# Fitting a nanobody to excinuclease ABC subunit C

A lysine on a β-strand, with both its side chain and its backbone within reach of a binder, was the most distinctive residue of this site. It belonged to bacterial excinuclease ABC subunit C, a DNA repair protein, and the binder was a nanobody. All structures and binding effects described here, however plausible, were computed rather than measured.

Target sequence (possibly a single domain): MFHVYLLRSCIHPQMTYIGFTTKDVSKRIAEHNRKLTKTTAPHIPWKVEVVVSFADRKRAEDFEYYLKAGSGYVFAKRHFWSENPGPTKLAK

Starting nanobody: QVQLQESGGGLVQAGGSLRLSCAASGRISSDSLMGWFRQAPGKEREFVAAVYWPDGRKYYADSVKGRFTISRDNAKNTVFLQMNSLKPEDTAVYYCAGVDLGSYSRGGGIWEYWGKGTQVTVSS

Computed backbone of the complex, before any changes:
């Protein structure tokens, strides 16, 4: 399986990351949180918000690129990313 | 499942110190982050400090670096926030919070567990 995963920084909630992996997603996130990836190290720790898994590698890669583009950014904001900071149980 | 209980809030003069405690009941997963947020009246809740449970790595908001220190006691499942050189702008309700980094969020926000909060008031 081929995974497109969407991360949010726990301590910098404006910071998000979209990645691709063929590994177990939990193991890949742990690599990010150990500073093993240059791009994500400045905003650790990260938590996964969304994973989309594909049987076809090309479909997964195309979806990753789509989400990083302008129209895909709007799609992810509307359907994937939470806009509210903090937990809903403590919302004002 | 995990319940958080804050203590140590109160009234303190500017320049003073206060230590907050947060006890967790239940199991803290090995891949967890525990920390503190605060909310002043009329403002959005903001991140203060956190500790990564496995290795004790610490994270601070810029506004508190050098004044606040977070620490943990693994044996007691407790997180502490030592607040020194307090300013009136530090006045807020302080919330303990936790998150399991290995699980998927089910909506709302990233941080999954929240305490009820403890009031910290810094008088000038």
């Amino acid at each position: 399986m081929f995974h497109v995963y969407l991360l949010r920084s726990c301590i910098h909630p404006q910071m998000t990351y979209i990645g691709f992996t063929t590994k177990d997603v939990s193991k890949r996130i742990a690599e990010h949180n150990r500073k093993l990836t240059k791009t994500t190290a400045p905003h650790i720790p990260w938590k996964v918000e969304v994973v989309v898994s594909f049987a076809d590698r090309k479909r997964a890669e195309d979806f990753e690129y789509y989400l990083k583009a302008g129209s895909g950014y709007v799609f992810a904001k509307r359907h994937f990313w939470s806009e509210n900071p903090g937990p809903t149980k403590l919302a004002k | 499942q995990v319940q958080l209980q804050e203590s140590g809030g109160g009234l303190v003069q500017a320049g003073g110190s206060l230590r907050l405690s947060c006890a967790a009941s239940g199991r803290i997963s090995s891949d967890s982050l525990m920390g503190w947020f605060r909310q002043a009246p009329g403002k959005e809740r903001e991140f203060v400090a956190a500790v990564y449970w496995p290795d004790g790595r610490k994270y601070y908001a810029d506004s508190v670096k050098g004044r606040f220190t977070i620490s943990r006691d693994n044996a007691k499942n407790t997180v502490f926030l030592q607040m020194n050189s307090l300013k009136p702008e530090d006045t807020a309700v302080y919330y303990c919070a936790g998150v399991d980094l290995g699980s998927y969020s089910r909506g709302g926000g990233i941080w999954e567990y929240w305490g009820k909060g403890t009031q910290v008031t810094v008088s000038s």

Numbering ran sequentially along each chain, without an antibody scheme. At the start, the nanobody's CDR3 loop surrounded that lysine, Lys47, while its Leu33, Phe47 and Tyr59 lay against target loops containing Cys10, Ile11, Ile44 and Pro45. Each variant was made by mutating the best nanobody so far, the template, and was compared with it.

## 1. Ser103Tyr and Ser105Val

In CDR3, Ser103 hydrogen-bonded to the target's Lys47, and Ser105 grazed Lys47 and Val48. Replacing both was predicted to weaken binding. No reliable pose emerged, so neither mutation could be singled out, and the starting design remained the template.

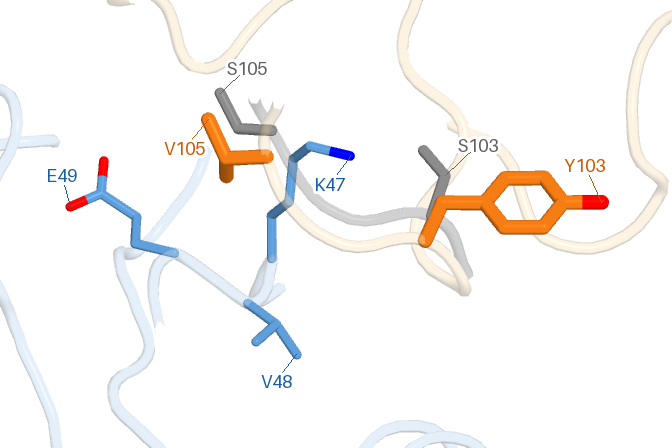
Ser103Tyr and Ser105Val near target Lys47, Val48 and Glu49, with old side chains gray, new ones orange and target residues blue. Dashes in these pictures mark polar contacts in a single prediction; the text counts only contacts that most of the models share.

## 2. Tyr104Pro

Tyr104, in CDR3, rested on the target's Val48 and Val51. Proline was predicted to strengthen binding and entered the template. It met target Val48 and Glu49 in a shifted pose, where the binder's Leu101 gained a backbone-to-backbone hydrogen bond with Val48, although other bonds were lost. Proline restricts the backbone and may have shaped the loop to fit the strand.

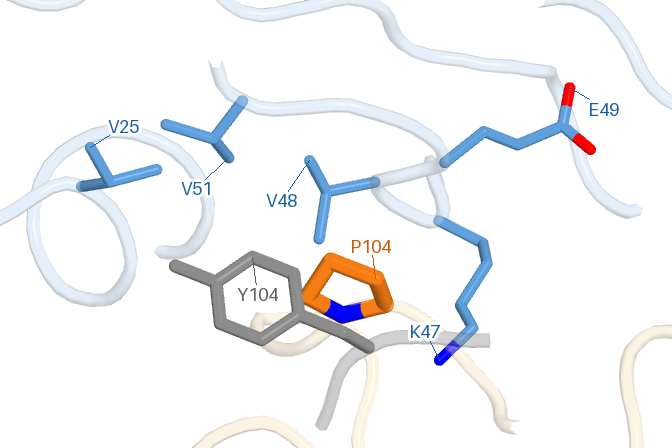
Tyr104Pro beside target Val48, Glu49 and Val51.

## 3. Asp100Glu and Ser103Arg

Both of these CDR3 residues used their backbones to bond to target Lys47. The predicted effect of the pair was positive, and both were kept.

The backbone bonds survived, as such bonds can when side chains change. The binder's Trp111 gained a hydrogen bond to the backbone of target Pro87, and its Arg57 no longer sat near the like-charged target Lys35. Those changes may have outweighed the loss of Glu112's salt bridge to target Lys47.

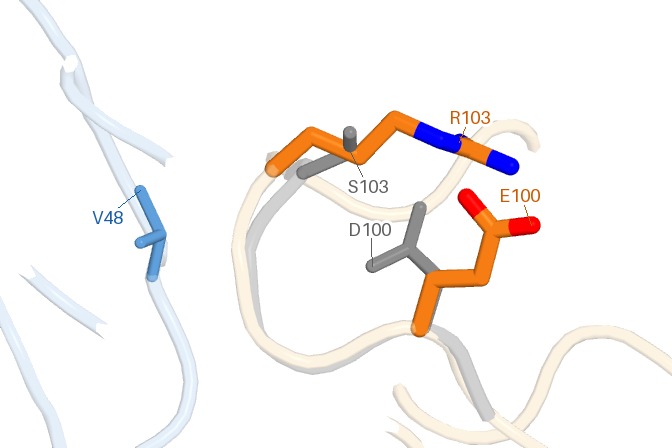
Asp100Glu and Ser103Arg with target Val48.

## 4. Leu101Ser and Gly108Ala

Leu101 leaned on target Trp46 and Lys47 and bonded to the Val48 backbone, whereas Gly108 had no lasting contact. This variant was much less likely to bind, by the model, and had no dependable pose. Losing leucine's nonpolar bulk was a plausible cause, though alanine could also have constrained the loop.

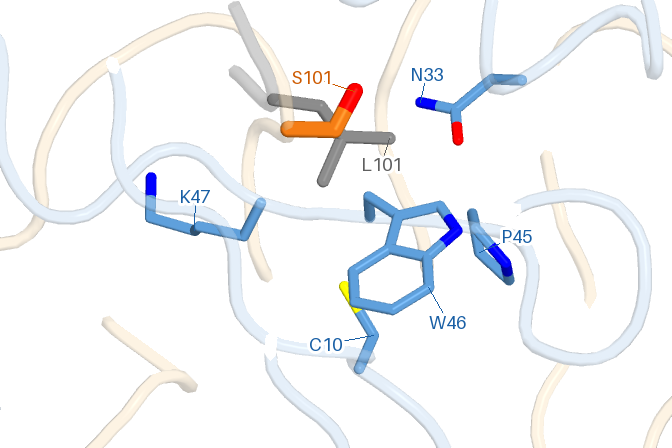
Leu101Ser among target Pro45, Trp46 and Lys47.

## 5. Gly102Thr

Gly102, in CDR3, only brushed target Val25, Ser26, Ile29 and Val48. Threonine was predicted to be deleterious. It reached the target helix, bonding to Ser26 and touching Ile29, but the binder's Asp31 and Trp111 lost hydrogen bonds to target Asn33 and Pro87. The local gain apparently did not cover those losses.

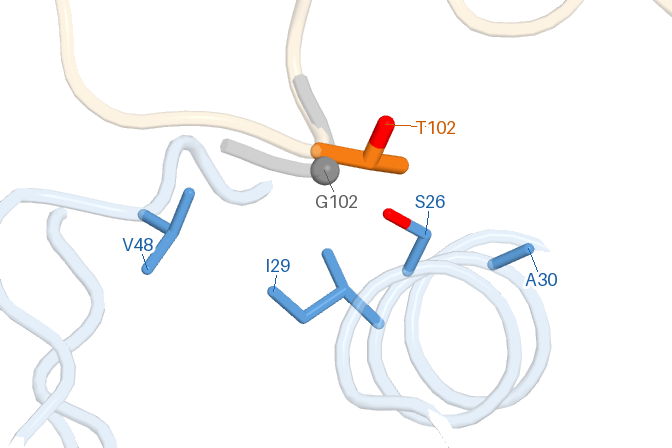
Gly102Thr facing target Ser26, Ile29 and Ala30.

## 6. Ser105Arg

In the template, Ser105 made a hydrogen bond to target Lys47. Arginine here was predicted to destabilize the complex. It bonded to target Ser82 instead, and although Glu112 recovered its salt bridge, the binder's Pro104 and Ile110 lost packing against target Glu49 and Lys47. In this setting, the longer side chain may have loosened the loop's fit.

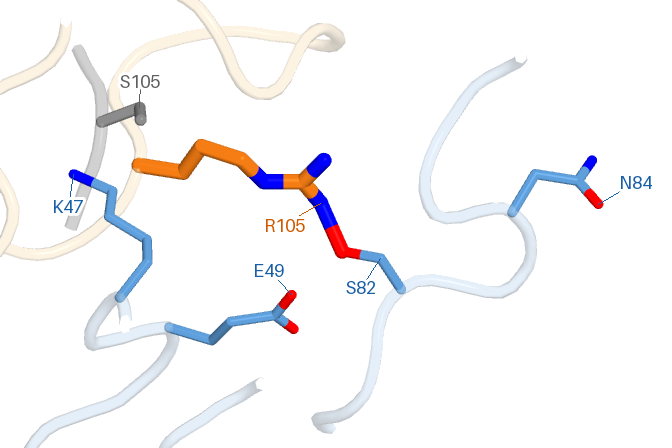
Ser105Arg with target Lys47, Glu49 and Ser82.

## 7. Trp111Asp

Trp111, late in CDR3, donated a hydrogen bond to the backbone of target Pro87. With aspartate, the predicted effect was negative. The new residue found no steady partner, the pose moved, and the binder's Ile110 left target Lys47. A short carboxylate probably could replace neither tryptophan's bulk nor its donor group.

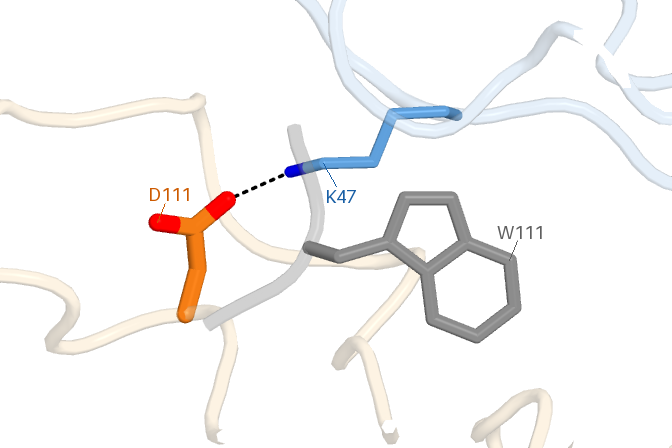
Trp111Asp near target Lys47, with the old binder laid onto the new pose.

## 8. Tyr59Phe

Tyr59, in CDR2, covered target Ile11 and Pro45. Removing its hydroxyl was predicted to weaken binding, so tyrosine stayed. Phenylalanine kept both contacts and added target Ile44, while the binder's Asp31 and Trp111 lost their hydrogen bonds. The local contacts did not explain the result.

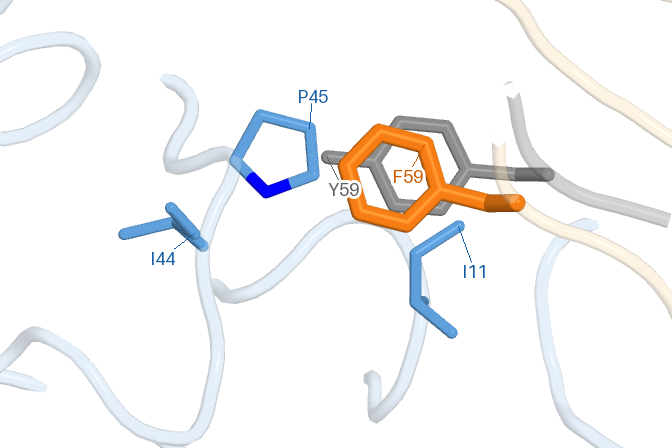
Tyr59Phe against target Ile11, Ile44 and Pro45.

## 9. Asp31Glu, Tyr52Phe, Tyr59Asp and Ser105Asp

Asp31 in CDR1 touched target Ala30 and bonded to Asn33, which the binder's Tyr52 also contacted. Tyr59 lay on target Ile11 and Pro45, and Ser105 bonded to target Lys47. Together, the mutations were predicted to be strongly deleterious, and the model could not place the binder with confidence. A charge on the nonpolar patch under position 59 was one suspect among several.

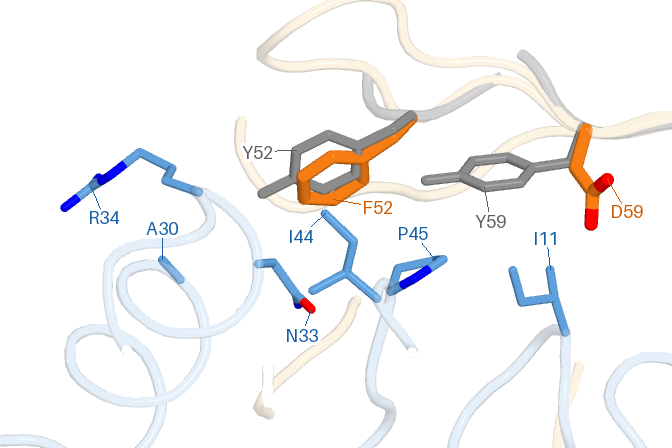
Tyr59Asp and Tyr52Phe near target Ile11, Asn33 and Pro45, with the variant laid onto the earlier pose.

## 10. Leu101Ser and Ser105Asp

Leu101 sat against target Trp46, Lys47 and Val48, and Ser105 bonded to Lys47. This pair was predicted to weaken binding greatly and gave no trustworthy pose. It shared Leu101Ser with variant 4 and Ser105Asp with variant 9, so either could have been responsible.

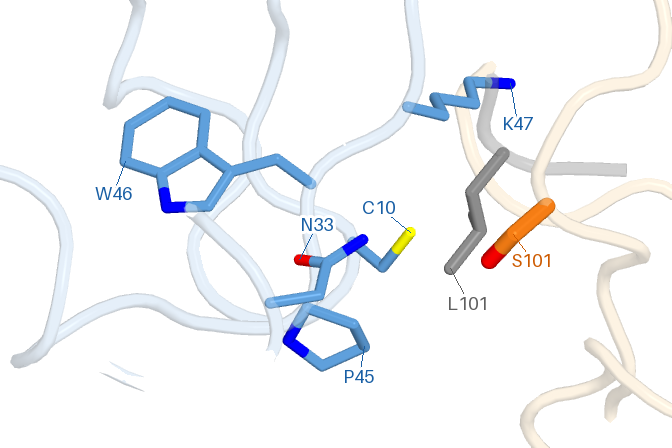
Leu101Ser near target Asn33, Trp46 and Lys47.

## 11. Pro104Tyr

Pro104 now contacted target Val48, Glu49 and Val51. Restoring the original tyrosine was predicted to destabilize the complex severely. No convincing pose remained, which supported the idea that the loop depended on proline's compact, rigid shape.

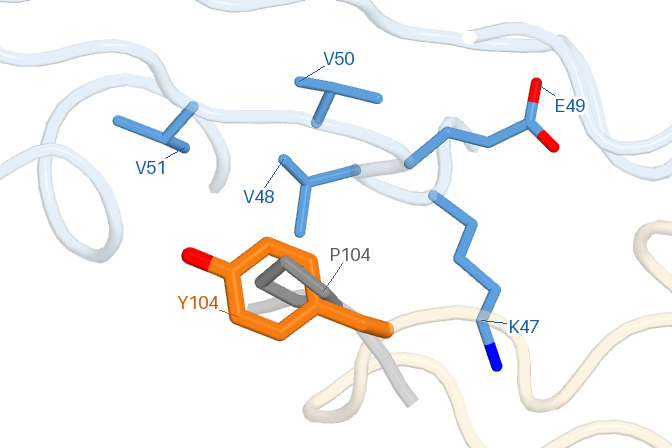
Pro104Tyr along target Val48, Glu49 and Val51.

## 12. Leu101Glu

Here Leu101, with its packing on target Trp46 and Lys47 and its bond to Val48, was changed alone. The variant was far less likely to bind, by the model, and lacked a credible pose. Glutamate might seem a natural partner for lysine, but this position probably needed a nonpolar surface against the lysine's hydrocarbon stem.

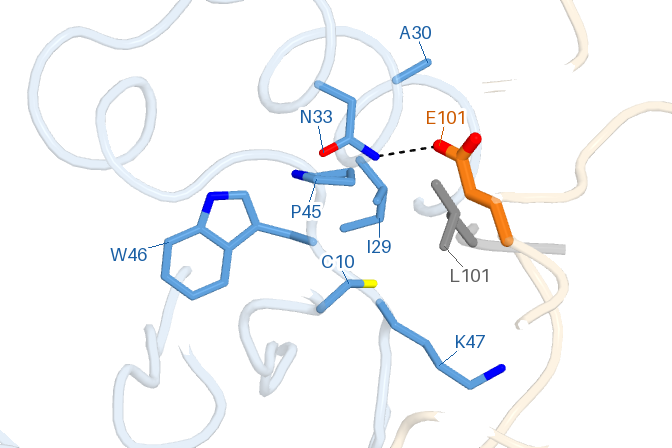
Leu101Glu among target Ile29, Trp46 and Lys47.

## 13. Asp31Leu and Gly108Tyr

Asp31 touched target Ala30 and bonded to Asn33, while Gly108 had no regular partner. The predicted effect was strongly negative. Neither new side chain held a contact, and in the altered pose the binder's Arg57 again approached target Lys35. Lost hydrogen bonds and charge repulsion may both have contributed.

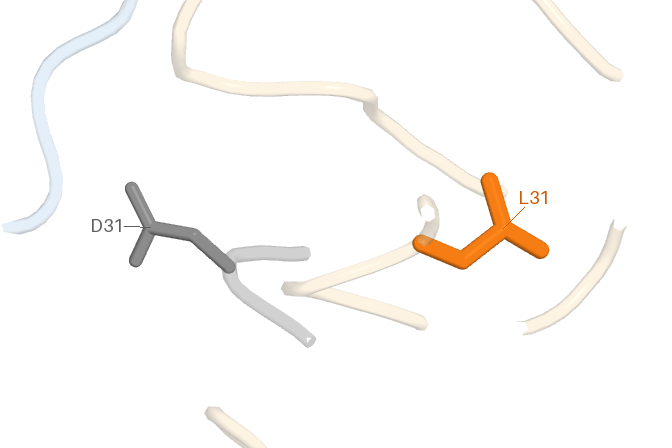
Asp31Leu, with the old binder laid onto the new pose and no target residue close enough to draw.

## 14. Ser105Glu and Gly108Tyr

Ser105 bonded to target Lys47, and Gly108 made no steady contact. These mutations were predicted to weaken binding substantially. The pose shifted, glutamate merely skimmed Lys47, and tyrosine again found no partner. An acid at 105 may have been unwelcome near target Glu49, but its effect was not isolated.

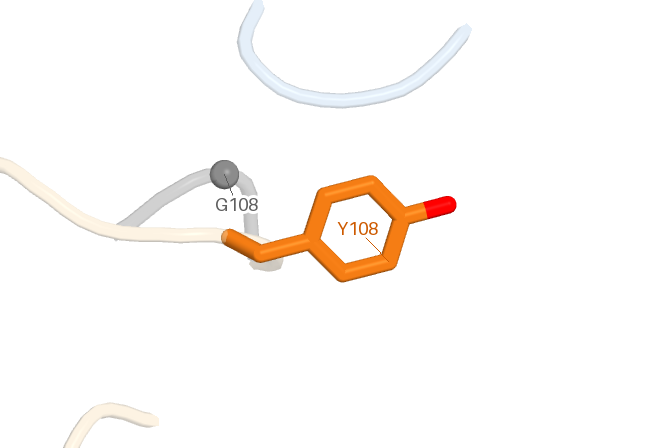
Gly108Tyr, with the old binder laid onto the new pose and no target residue within drawing range.

## 15. Asp31Glu, Leu33Met, Val99Trp and Leu101Lys

In CDR1, Asp31 met target Ala30 and Asn33, and Leu33 met target Cys10 and Pro45. In CDR3, Val99 and Leu101 both pressed on target Lys47. The set was predicted to be highly deleterious, with no reliable pose. Crowding Lys47 with tryptophan or setting another positive charge beside it were both possible causes.

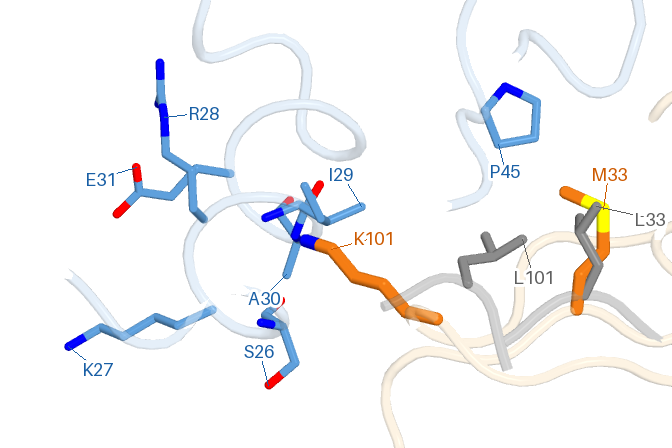
Leu101Lys and Leu33Met near target Ile29, Ala30 and Pro45, with the variant laid onto the earlier pose.

## 16. Pro54Ile

Pro54, in CDR2, had no persistent contact with the target. Isoleucine was predicted to destabilize the complex markedly. It made no steady contact either, yet the pose changed and the binder's Asp31 and Tyr52 left the target helix. The proline may have mattered by holding its loop in shape.

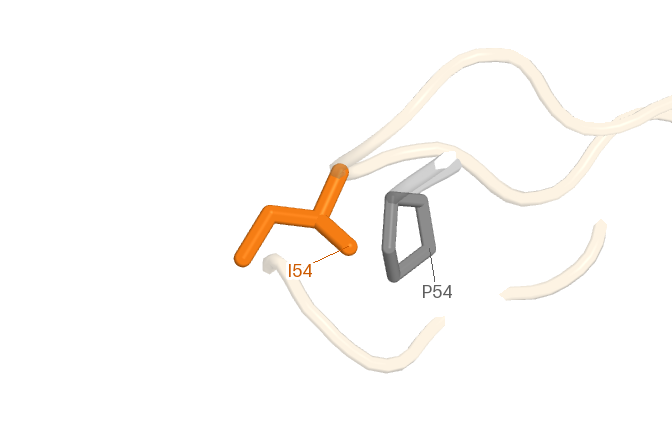
Pro54Ile, with no target residue near enough to show.

## 17. Tyr52Leu, Gly102Tyr, Ser105Arg and Gly108Arg

Tyr52 touched target Asn33, Gly102 skirted the helix at target Ser26 and Ile29, Ser105 bonded to target Lys47, and Gly108 had no stable partner. The combination was predicted to be beneficial and became the template.

In a new pose, Tyr102 lay across target Ser26, Ile29 and Ala30, bonding to Ser26 and Asn33. Arg105 paired its backbone with target Val48 and Glu49, formed a salt bridge with Glu49, and reached Phe80 and Ser82. Leu52 and Arg108 made little or no contact. Since Ser105Arg alone had been predicted to weaken binding, its new role probably depended on the accompanying mutations, and none could take sole credit.

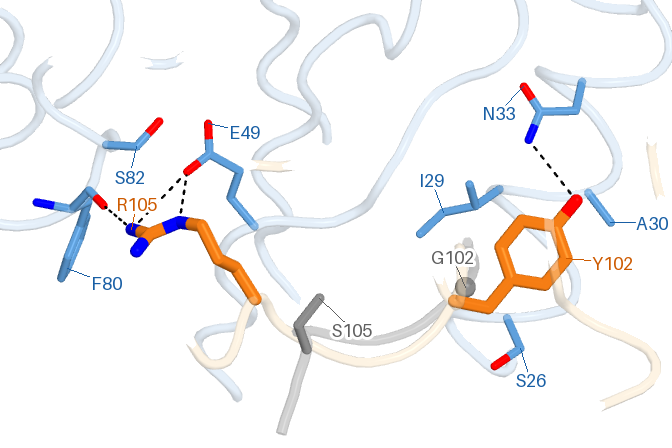
Gly102Tyr and Ser105Arg with target Ile29, Asn33, Glu49 and Phe80.

## 18. Tyr59Phe

Tyr59 now covered target Ile11, Ile44 and Pro45. This time, phenylalanine was predicted to stabilize the complex, and it was retained. It kept the same partners, while the binder's Leu52 settled onto target Pro45. The contrast with variant 8 suggested that the better ring depended on its neighbors and the pose.

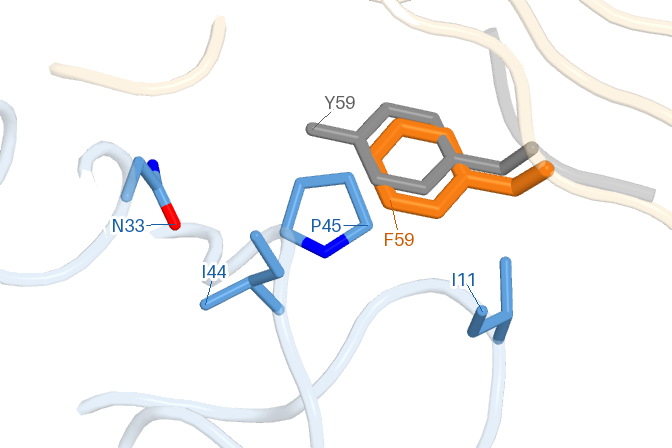
Tyr59Phe over target Ile11, Ile44 and Pro45.

## 19. Pro104Trp

Pro104 had only light contact with the target strand in this template. Tryptophan was predicted to weaken binding sharply. It packed against target Val48 and Val51, but the binder's Arg105 lost its backbone bonds to Val48 and Glu49. The large ring seemed to gain contact at the cost of strand pairing.

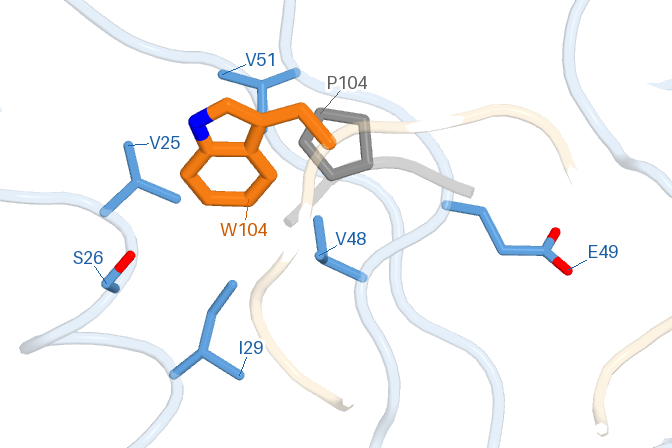
Pro104Trp beside target Val48, Glu49 and Val51.

## What this target wants from a binder

Variant 18 was the best design, predicted to bind far better than the start and with a confidently modelled interface. It carried Tyr52Leu, Tyr59Phe, Asp100Glu, Gly102Tyr, Ser103Arg, Tyr104Pro, Ser105Arg and Gly108Arg.

Final nanobody: QVQLQESGGGLVQAGGSLRLSCAASGRISSDSLMGWFRQAPGKEREFVAAVLWPDGRKFYADSVKGRFTISRDNAKNTVFLQMNSLKPEDTAVYYCAGVELYRPRRGRGIWEYWGKGTQVTVSS

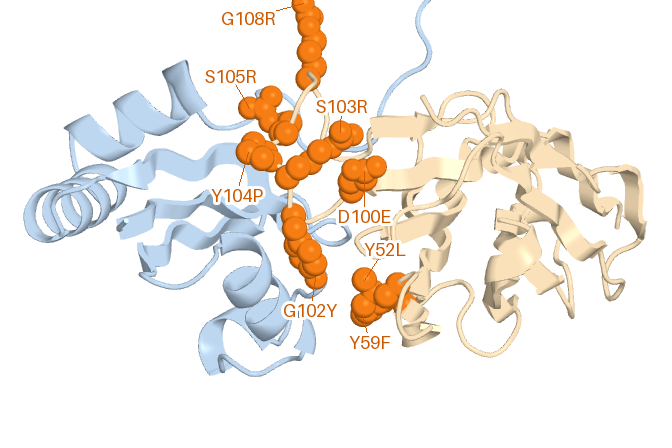
The whole final complex, with the target pale blue, the binder pale orange and side chains that differ from the start as orange spheres.

The predictions favored a CDR3 whose backbone, at positions 100, 101, 103 and 105, bonded to the target strand from Lys47 to Glu49. That went with nonpolar leucine at 101, rigid proline at 104 and tryptophan at 111. Tyrosine at 102 against the target helix and arginine at 105 against target Glu49 were favored as part of a combination. The target's Cys10, Ile11, Ile44 and Pro45 suited nonpolar cover from the binder's Leu33, Phe47, Leu52 and an aromatic ring at 59.

The predictions disfavored glutamate at 101, large aromatics at 104, aspartate at 111 and replacing the loop proline at 54 with isoleucine. Acids at 105 and tyrosine at 108 also fared poorly, though only ever alongside other mutations. Extra local contact was best avoided wherever it cost the backbone bonds to the strand.